# A minibinder for a DUF3846 domain-containing protein

The target is a DUF3846 domain-containing protein from a Kiritimatiellia bacterium.

Target sequence: MNNVLCLGGDAEARDSNERNAKMTRAKVLKIPARGEWSFDEVETDGEGCIQLEAMQSLVGGDIERWCLQGHGLDGLDLFLDEEGKLKEKSYNPKATILSMILLHDDCIVGDAFVCGSDAEGNSVGLTESQELALRRRLSDLGI

Starting binder: PSLALRALRRFLRFVDRHGINSNPEFMETIETLVERIVKNGDHYDDLIEILRDRIAVETNEERREFLRRQLAEVEAQKRRAQ

Predicted structure:
Amino acid sequence: MNNVLCLGGDAEARDSNERNAKMTRAKVLKIPARGEWSFDEVETDGEGCIQLEAMQSLVGGDIERWCLQGHGLDGLDLFLDEEGKLKEKSYNPKATILSMILLHDDCIVGDAFVCGSDAEGNSVGLTESQELALRRRLSDLGI
Amino acid sequence: PSLALRALRRFLRFVDRHGINSNPEFMETIETLVERIVKNGDHYDDLIEILRDRIAVETNEERREFLRRQLAEVEAQKRRAQ
């Protein structure tokens, strides 16, 4: 452990830095109203939880959560601006198409994102398995 | 069945029940799903039926013309695939 002063090459120091990076960064699927979706990393509280202010920044307002459980995307949540329609934000066709297979009866406007949810209800980053599931779903939908 | 075909059916059911005020929103969503269904290379008859049924009830002229163009392209793709 105490070889942290060495530059690179120490497997334990490198492993600790990789775990710290995973705890300080969270992977999310960003689905902007215009343009292409992307998987990006966002900042956390240092313990892997995405904070409300970061989520609000991603959607540009107060958040609304749509639970994706029970539709082949267990443990995932989609977030959007709670007041997006009142603010007359732009229609989000990709997020809307993604959500239509989830039996939602509403369109999505504004920027949206998808992240994980842990057993305590915290918003966390996507696992590699969840990323692959989302990529497969997006491909199957043609978006 | 095709995931894109199911999404198209649900989107049109949503439009029937709740409406969608914007023609670009309507057209972009349908174009995206139709293009994917056609690329899959099957379900042409289901897609044609869905488009014809929507044309028959659509009162907005711009949407109706858009749907007719989509239908014509799908019918042409079906003929080329056979």

All structures and outcomes here are computed: a prediction, not an assay, decides how each mutant fares.

## Glutamate 28 to asparagine

In this mutant, the predicted association with the target is far weaker than in the starting design. Glu28, on the binder's second helix, lies against the target's Pro93, and with asparagine the binder has no reliable pose. The shorter, neutral side chain may lose that contact, and asparagine is also a poorer helix former. The starting sequence remains the working design.

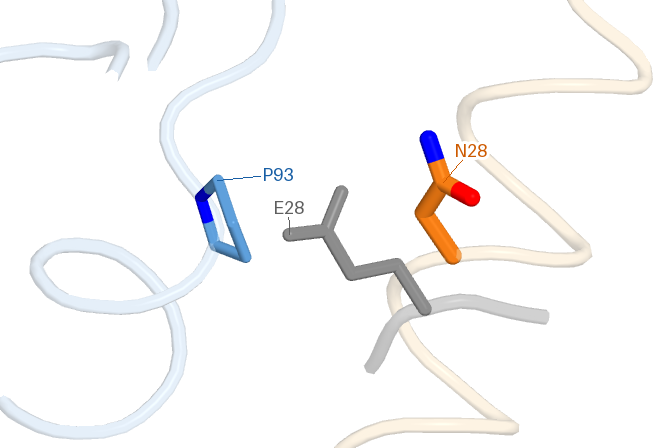
Glutamate 28 to asparagine beside Pro93, with the old side chain in gray, the new one in orange and target residues in blue. These views use one predicted model apiece and draw its polar contacts as dashes; some don't hold up in repeat predictions, and the text doesn't count them.

## Leucine 33 to phenylalanine

With phenylalanine at 33, the binder likely ranks below the working design. Leu33, also on the second helix, meets the target's Ile97. The swap keeps the position hydrophobic, yet the binding arrangement becomes uncertain, suggesting that a flat ring fits less well than a branched aliphatic chain.

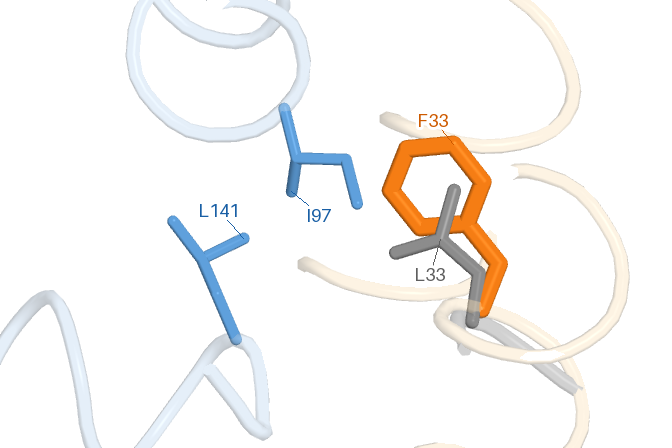
Leucine 33 to phenylalanine near the target's Ile97 and Leu141, laid onto the earlier design's pose.

## Leucine 3 to threonine

Carrying threonine at 3, the binder is expected to attach less firmly. Leu3, at the start of the first helix, rests against the target's Ile101, Asp140 and Leu141. The mutant cannot be placed with confidence, but a shorter, partly polar side chain would plausibly cover this largely hydrophobic patch less well.

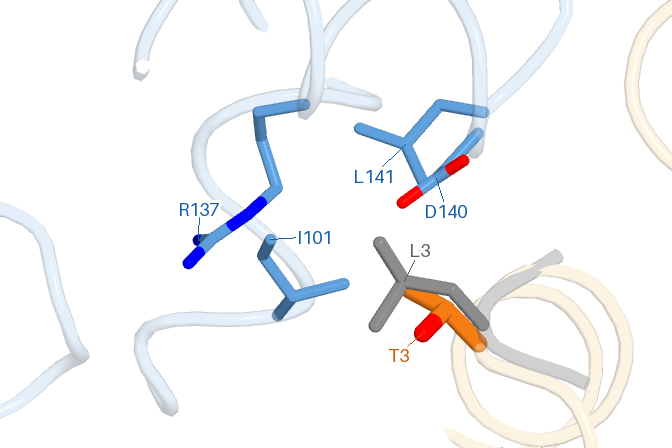
Leucine 3 to threonine near the target's Ile101, Arg137, Asp140 and Leu141, laid onto the earlier design's pose.

## Leucine 3 to lysine

The modelled interface after this swap is much less stable. Although lysine could in principle pair with the target's Asp140, no dependable pose emerges. Bringing a charge next to the target's Ile101 and Leu141, with Arg137 nearby, probably costs more than such a pairing returns.

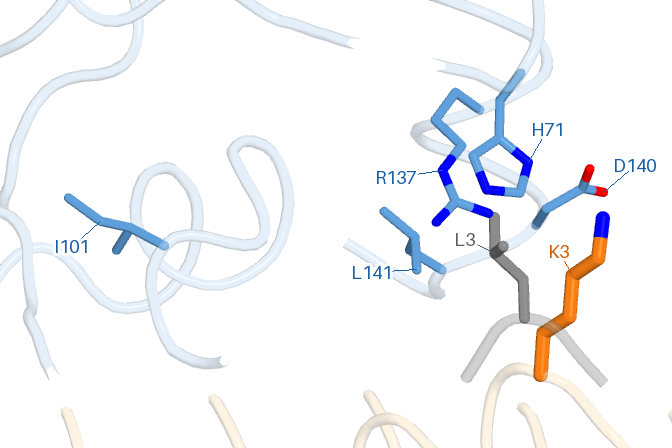
Leucine 3 to lysine near the target's His71, Ile101, Arg137, Asp140 and Leu141.

## Leucine 3 to phenylalanine

The verdict on phenylalanine at 3 is poorer predicted binding. The ring preserves the nonpolar character that threonine and lysine give up, but its pose is also uncertain. The patch that holds the binder's Leu3 appears to select for shape as well as hydrophobicity.

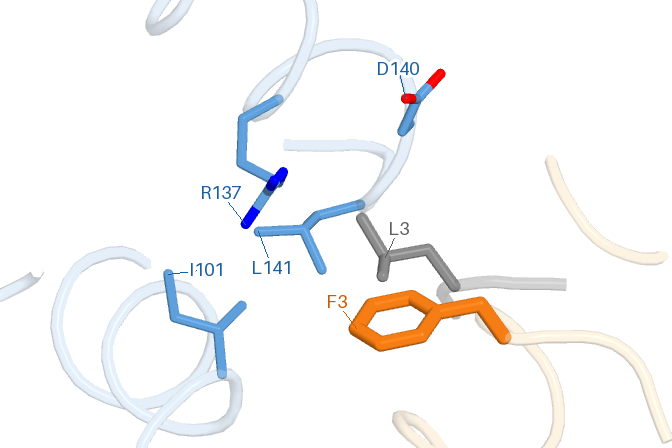
Leucine 3 to phenylalanine near the target's Ile101, Arg137, Asp140 and Leu141.

## Alanine 7 to tryptophan

By the model's account, tryptophan at 7 likely diminishes binding. Ala7, on the first helix, only grazes the target's Met100, Ile101 and Leu141, and the mutant finds no convincing placement. The gap may be too shallow for an indole ring, which would hold the helix away from the surface.

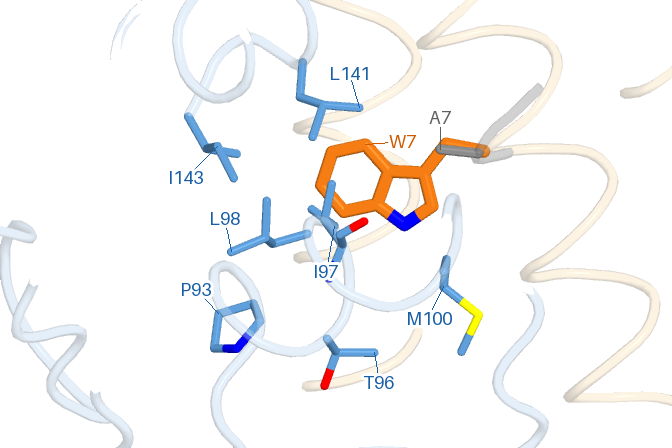
Alanine 7 to tryptophan near the target's Ile97, Met100 and Leu141, laid onto the earlier design's pose.

## Asparagine 21 to methionine

In the Met21 mutant, the computed association is stronger than in the working design. Position 21 lies in the loop between the binder's first two helices, and neither side chain holds a steady contact with the target at this stage. The contacts therefore do not explain the gain. Met21 joins the working design.

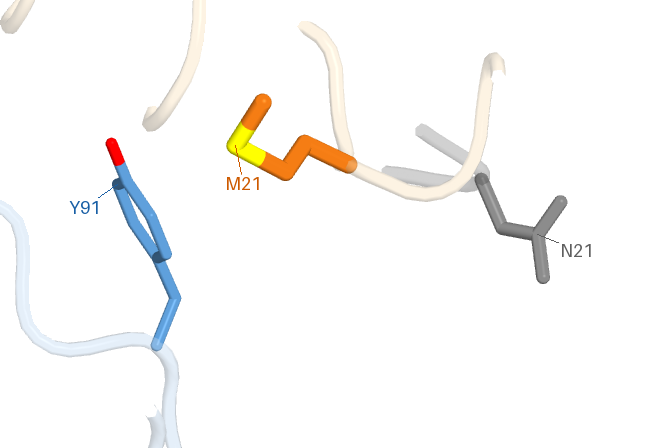
Asparagine 21 to methionine near the target's Tyr91.

## Threonine 29 to phenylalanine

With phenylalanine at 29, the binder likely ranks far below the working design. Thr29, on the second helix, hydrogen-bonds to the target's Tyr91 and sits against Ile97. Phenylalanine has no polar group to replace that bond and, with the pose now unresolved, shows no sign of making up for it.

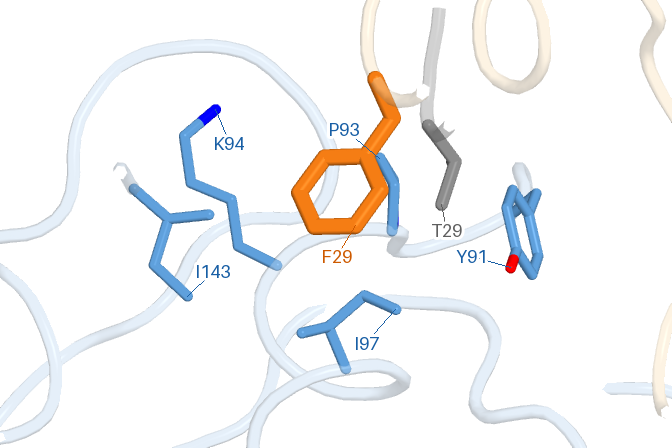
Threonine 29 to phenylalanine near the target's Tyr91, Pro93, Ile97 and Ile143.

## Leucine 3 to tryptophan

Carrying tryptophan at 3, the binder is predicted to hold the target much less firmly. In the working design, Leu3 now touches the target's Ile101, Arg137 and Asp140, whereas the mutant has no well-defined pose. Smaller, charged and aromatic replacements have all fallen short, which points to a site closely matched to leucine.

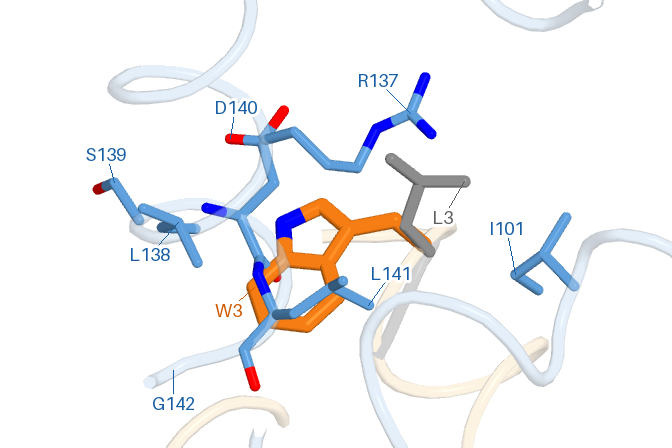
Leucine 3 to tryptophan near the target's Ile101, Arg137, Asp140 and Leu141, laid onto the earlier design's pose.

## Alanine 4 to asparagine

With this swap, the predicted interface is far less stable. Ala4, on the first helix, brushes the target's Asp140 and Leu141, and the mutant cannot be positioned reliably. Asparagine may crowd this close approach or loosen the helical turn that presents the binder's Leu3.

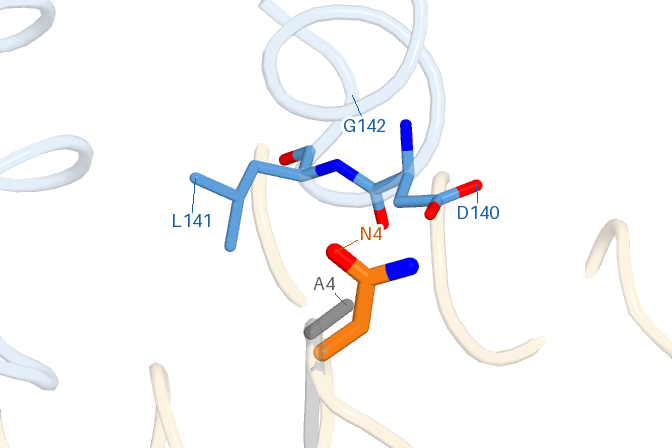
Alanine 4 to asparagine near the target's Asp140, Leu141 and Gly142, laid onto the earlier design's pose.

## Leucine 33 to phenylalanine, alongside Met21

The result in this background is much poorer predicted binding. This time a pose is available, and Phe33 meets the target's Ile97 as leucine does. The binder's Arg10 even gains a salt bridge to the target's Asp105, while the binder's Ile20 reaches the target's Lys85 and Cys107. These additions do not explain the decline, but they show that new contacts need not mean a better interface.

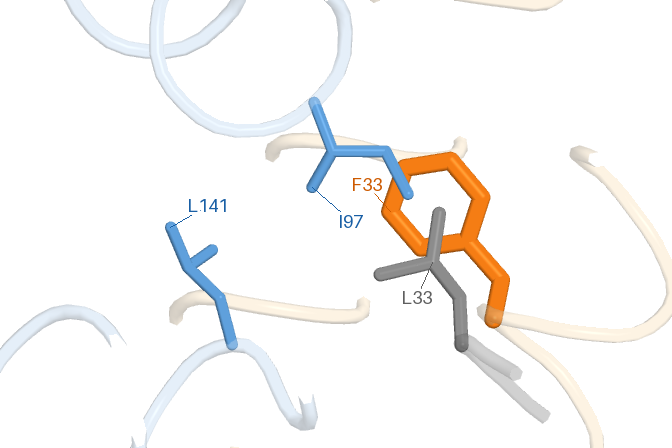
Leucine 33 to phenylalanine near the target's Ile97 and Leu141.

## Arginine 6 to tryptophan

The model indicates that tryptophan at 6 greatly diminishes binding. Arg6, on the first helix, leans on the target's Ile101, and tryptophan extends this to Met100 and Leu103. The binder's Ile20 also picks up the target's Cys107.

Elsewhere, however, the binder's Thr29 loses its hydrogen bond to Tyr91, and its Leu3 and Arg36 part from the target's Arg137 and Leu141, respectively. The ring seems to gain local packing by shifting the rest of the binder.

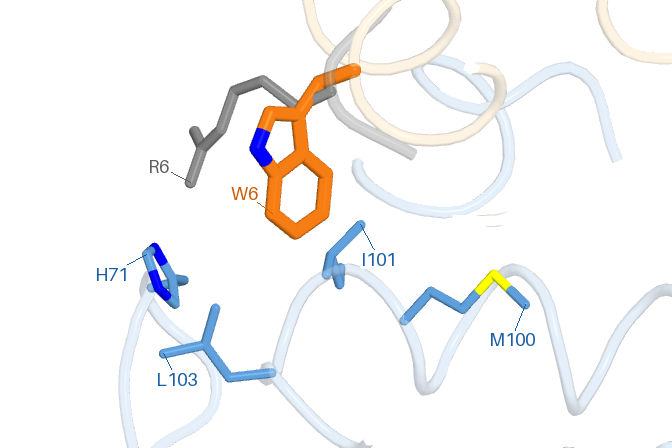
Arginine 6 to tryptophan near the target's His71, Met100, Ile101 and Leu103.

## Threonine 29 to tryptophan

In the Trp29 mutant, the predicted association is about as strong as in the working design. The hydrogen bond to the target's Tyr91 disappears, but tryptophan keeps Ile97, reaches Gly142 and Ile143, and hydrogen-bonds to the backbone of Leu141. Its ring NH, which phenylalanine lacks, may explain why the two aromatics fare so differently.

Other contacts rearrange. The binder's Glu25 moves from the target's Tyr91 to Pro93, its Ile20 meets Tyr91, and its Arg10 forms a salt bridge with Asp105, while its Leu33 and Arg36 let go of Ile97 and Leu141, respectively. Gains and losses apparently cancel, and Thr29 stays.

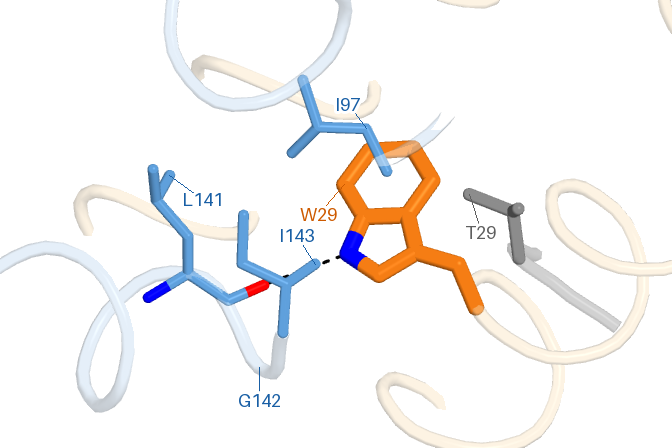
Threonine 29 to tryptophan near the target's Ile97, Leu141, Gly142 and Ile143, with the old binder laid onto the new pose.

## Phenylalanine 11 to methionine

With methionine at 11, the binder is expected to rank well below the working design. Phe11, on the first helix, makes only glancing contact with the target's Tyr91 and Met100, yet the mutant has no trustworthy pose. So light a contact hardly accounts for the loss; the rigid ring may also brace the binder's helices.

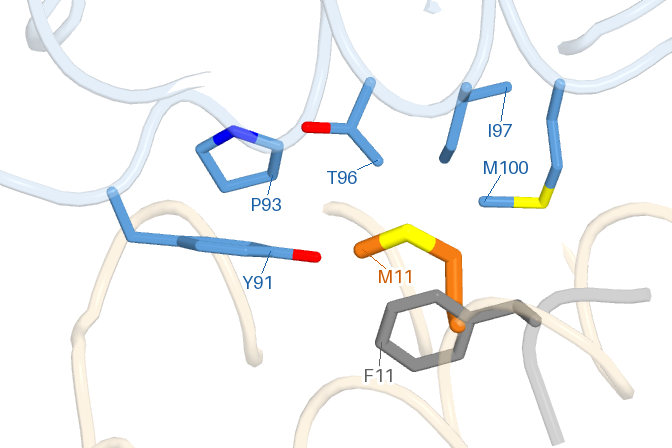
Phenylalanine 11 to methionine near the target's Tyr91, Ile97 and Met100.

## Threonine 29 to serine

Carrying serine at 29, the binder is predicted to attach less firmly. Serine keeps the hydrogen bond to the target's Tyr91 but, lacking threonine's methyl group, loses Ile97. The position seems to need both a hydrogen bond and nonpolar packing, which threonine and tryptophan each supply in their own way.

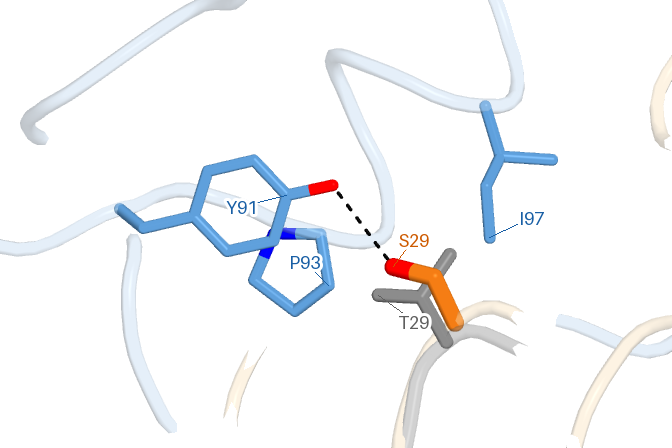
Threonine 29 to serine near the target's Tyr91, Pro93 and Ile97.

## Arginine 10 to methionine

The computed interface after this swap is much less stable. Arg10, on the first helix, lies across the target's Met100 and Leu103. Methionine keeps both and adds Leu102, although the binder's Arg36 loses the target's Leu141. With local packing preserved, the cost may come from removing a positive charge near the target's acidic Asp105 and Asp106.

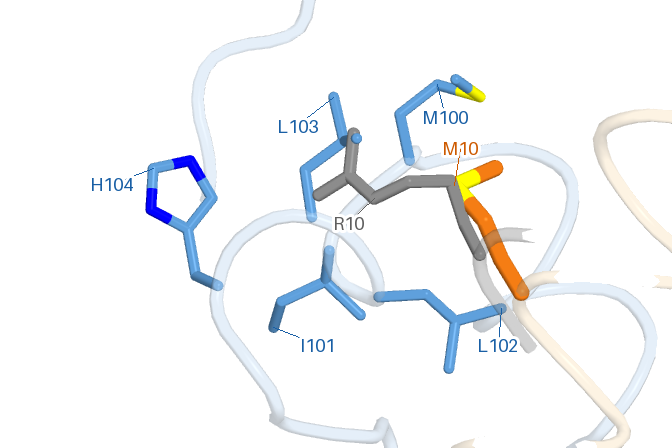
Arginine 10 to methionine near the target's Met100, Leu102 and Leu103.

## Leucine 33 to alanine

The outcome for alanine at 33 is far poorer predicted binding. A methyl group is probably too short to replace leucine against the target's Ile97, and no clear pose survives. Taken with phenylalanine, this suggests that the position needs a medium-sized aliphatic side chain.

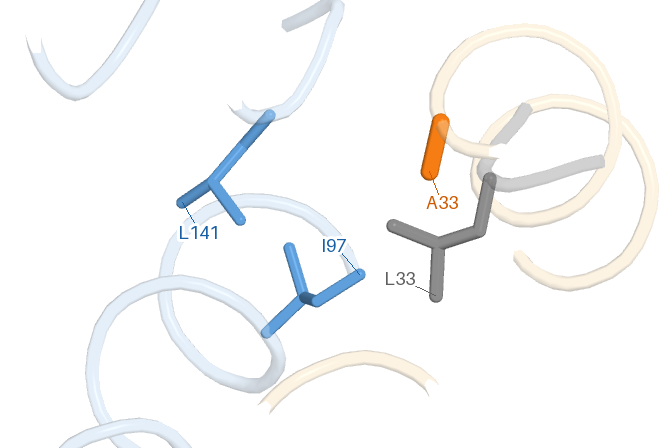
Leucine 33 to alanine near the target's Ile97 and Leu141.

## Isoleucine 20 to methionine

According to the model, methionine at 20 greatly enhances binding. Neither the working design's Ile20 nor its replacement touches the target consistently, and the binder's Arg10 actually loses contact with the target's Leu103. The contacts offer no explanation, though an unbranched side chain might let the loop settle more favorably. Met20 is carried forward with Met21.

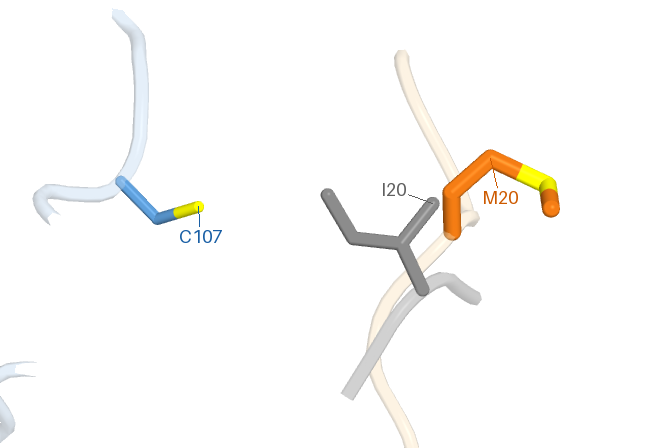
Isoleucine 20 to methionine near the target's Cys107.

## Threonine 32 to isoleucine

In the Ile32 mutant, the modelled association is stronger than in the working design. Both side chains sit on the second helix against the target's Ile97. Isoleucine keeps threonine's branching but trades its hydroxyl for an ethyl group, plausibly a better match for this nonpolar neighbor. The swap is kept.

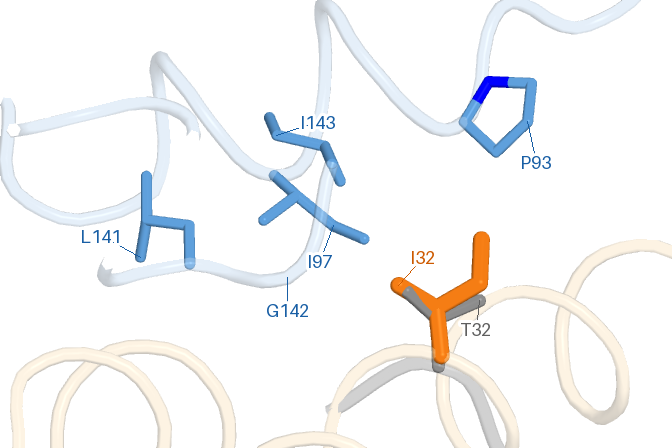
Threonine 32 to isoleucine near the target's Pro93, Ile97, Leu141 and Ile143.

## The final design

The best design overall carries Met20, Met21 and Ile32. It is predicted to bind far better than the start, with a confidently modelled interface in which the binder's Met21 now rests on the target's Tyr91 and Cys107.

Final binder: PSLALRALRRFLRFVDRHGMMSNPEFMETIEILVERIVKNGDHYDDLIEILRDRIAVETNEERREFLRRQLAEVEAQKRRAQ

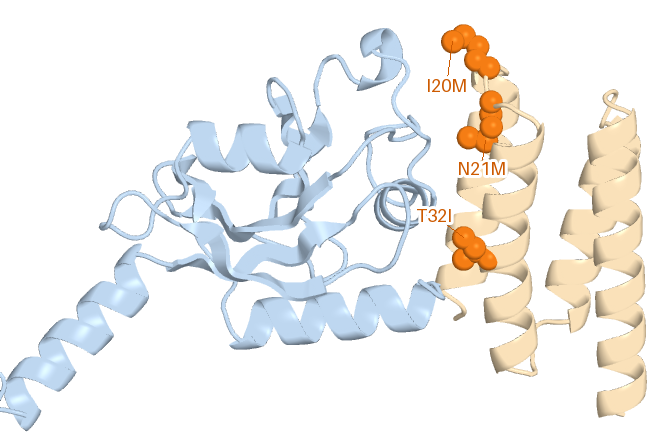
The final complex, with the target in pale blue, the binder in pale orange and the side chains that differ from the start as orange spheres.

## What the target wants from a binder

The predictions favor close-fitting aliphatic side chains around the target's Ile97, supplied by the binder's Ile32 and Leu33. Position 29 does best when it both packs there and makes a hydrogen bond, as threonine does to the target's Tyr91. On the same helix, Glu28 covers the target's Pro93, and Arg36, never varied, hydrogen-bonds to the backbone of the target's Ser139.

On the first helix, the predictions favor leucine at 3 beside the target's Leu141, alanine at 4 and 7, arginine at 6, and arginine at 10 and phenylalanine at 11 over the target's Met100. The binder's Phe14, Arg17 and His18, also untested, engage the target's loop around Asp105 through packing, a salt bridge and a backbone hydrogen bond, respectively. In the binder's own loop, methionine is preferred at 20 and 21, for reasons the contacts leave largely open.

The swaps the predictions disfavor include aromatic rings at 3, 6, 7 and 33, polar or charged groups at 3, shorter side chains at 28, 29 and 33, and removal of the charge at 10. Extra local contact is not enough, particularly when it disturbs contacts elsewhere.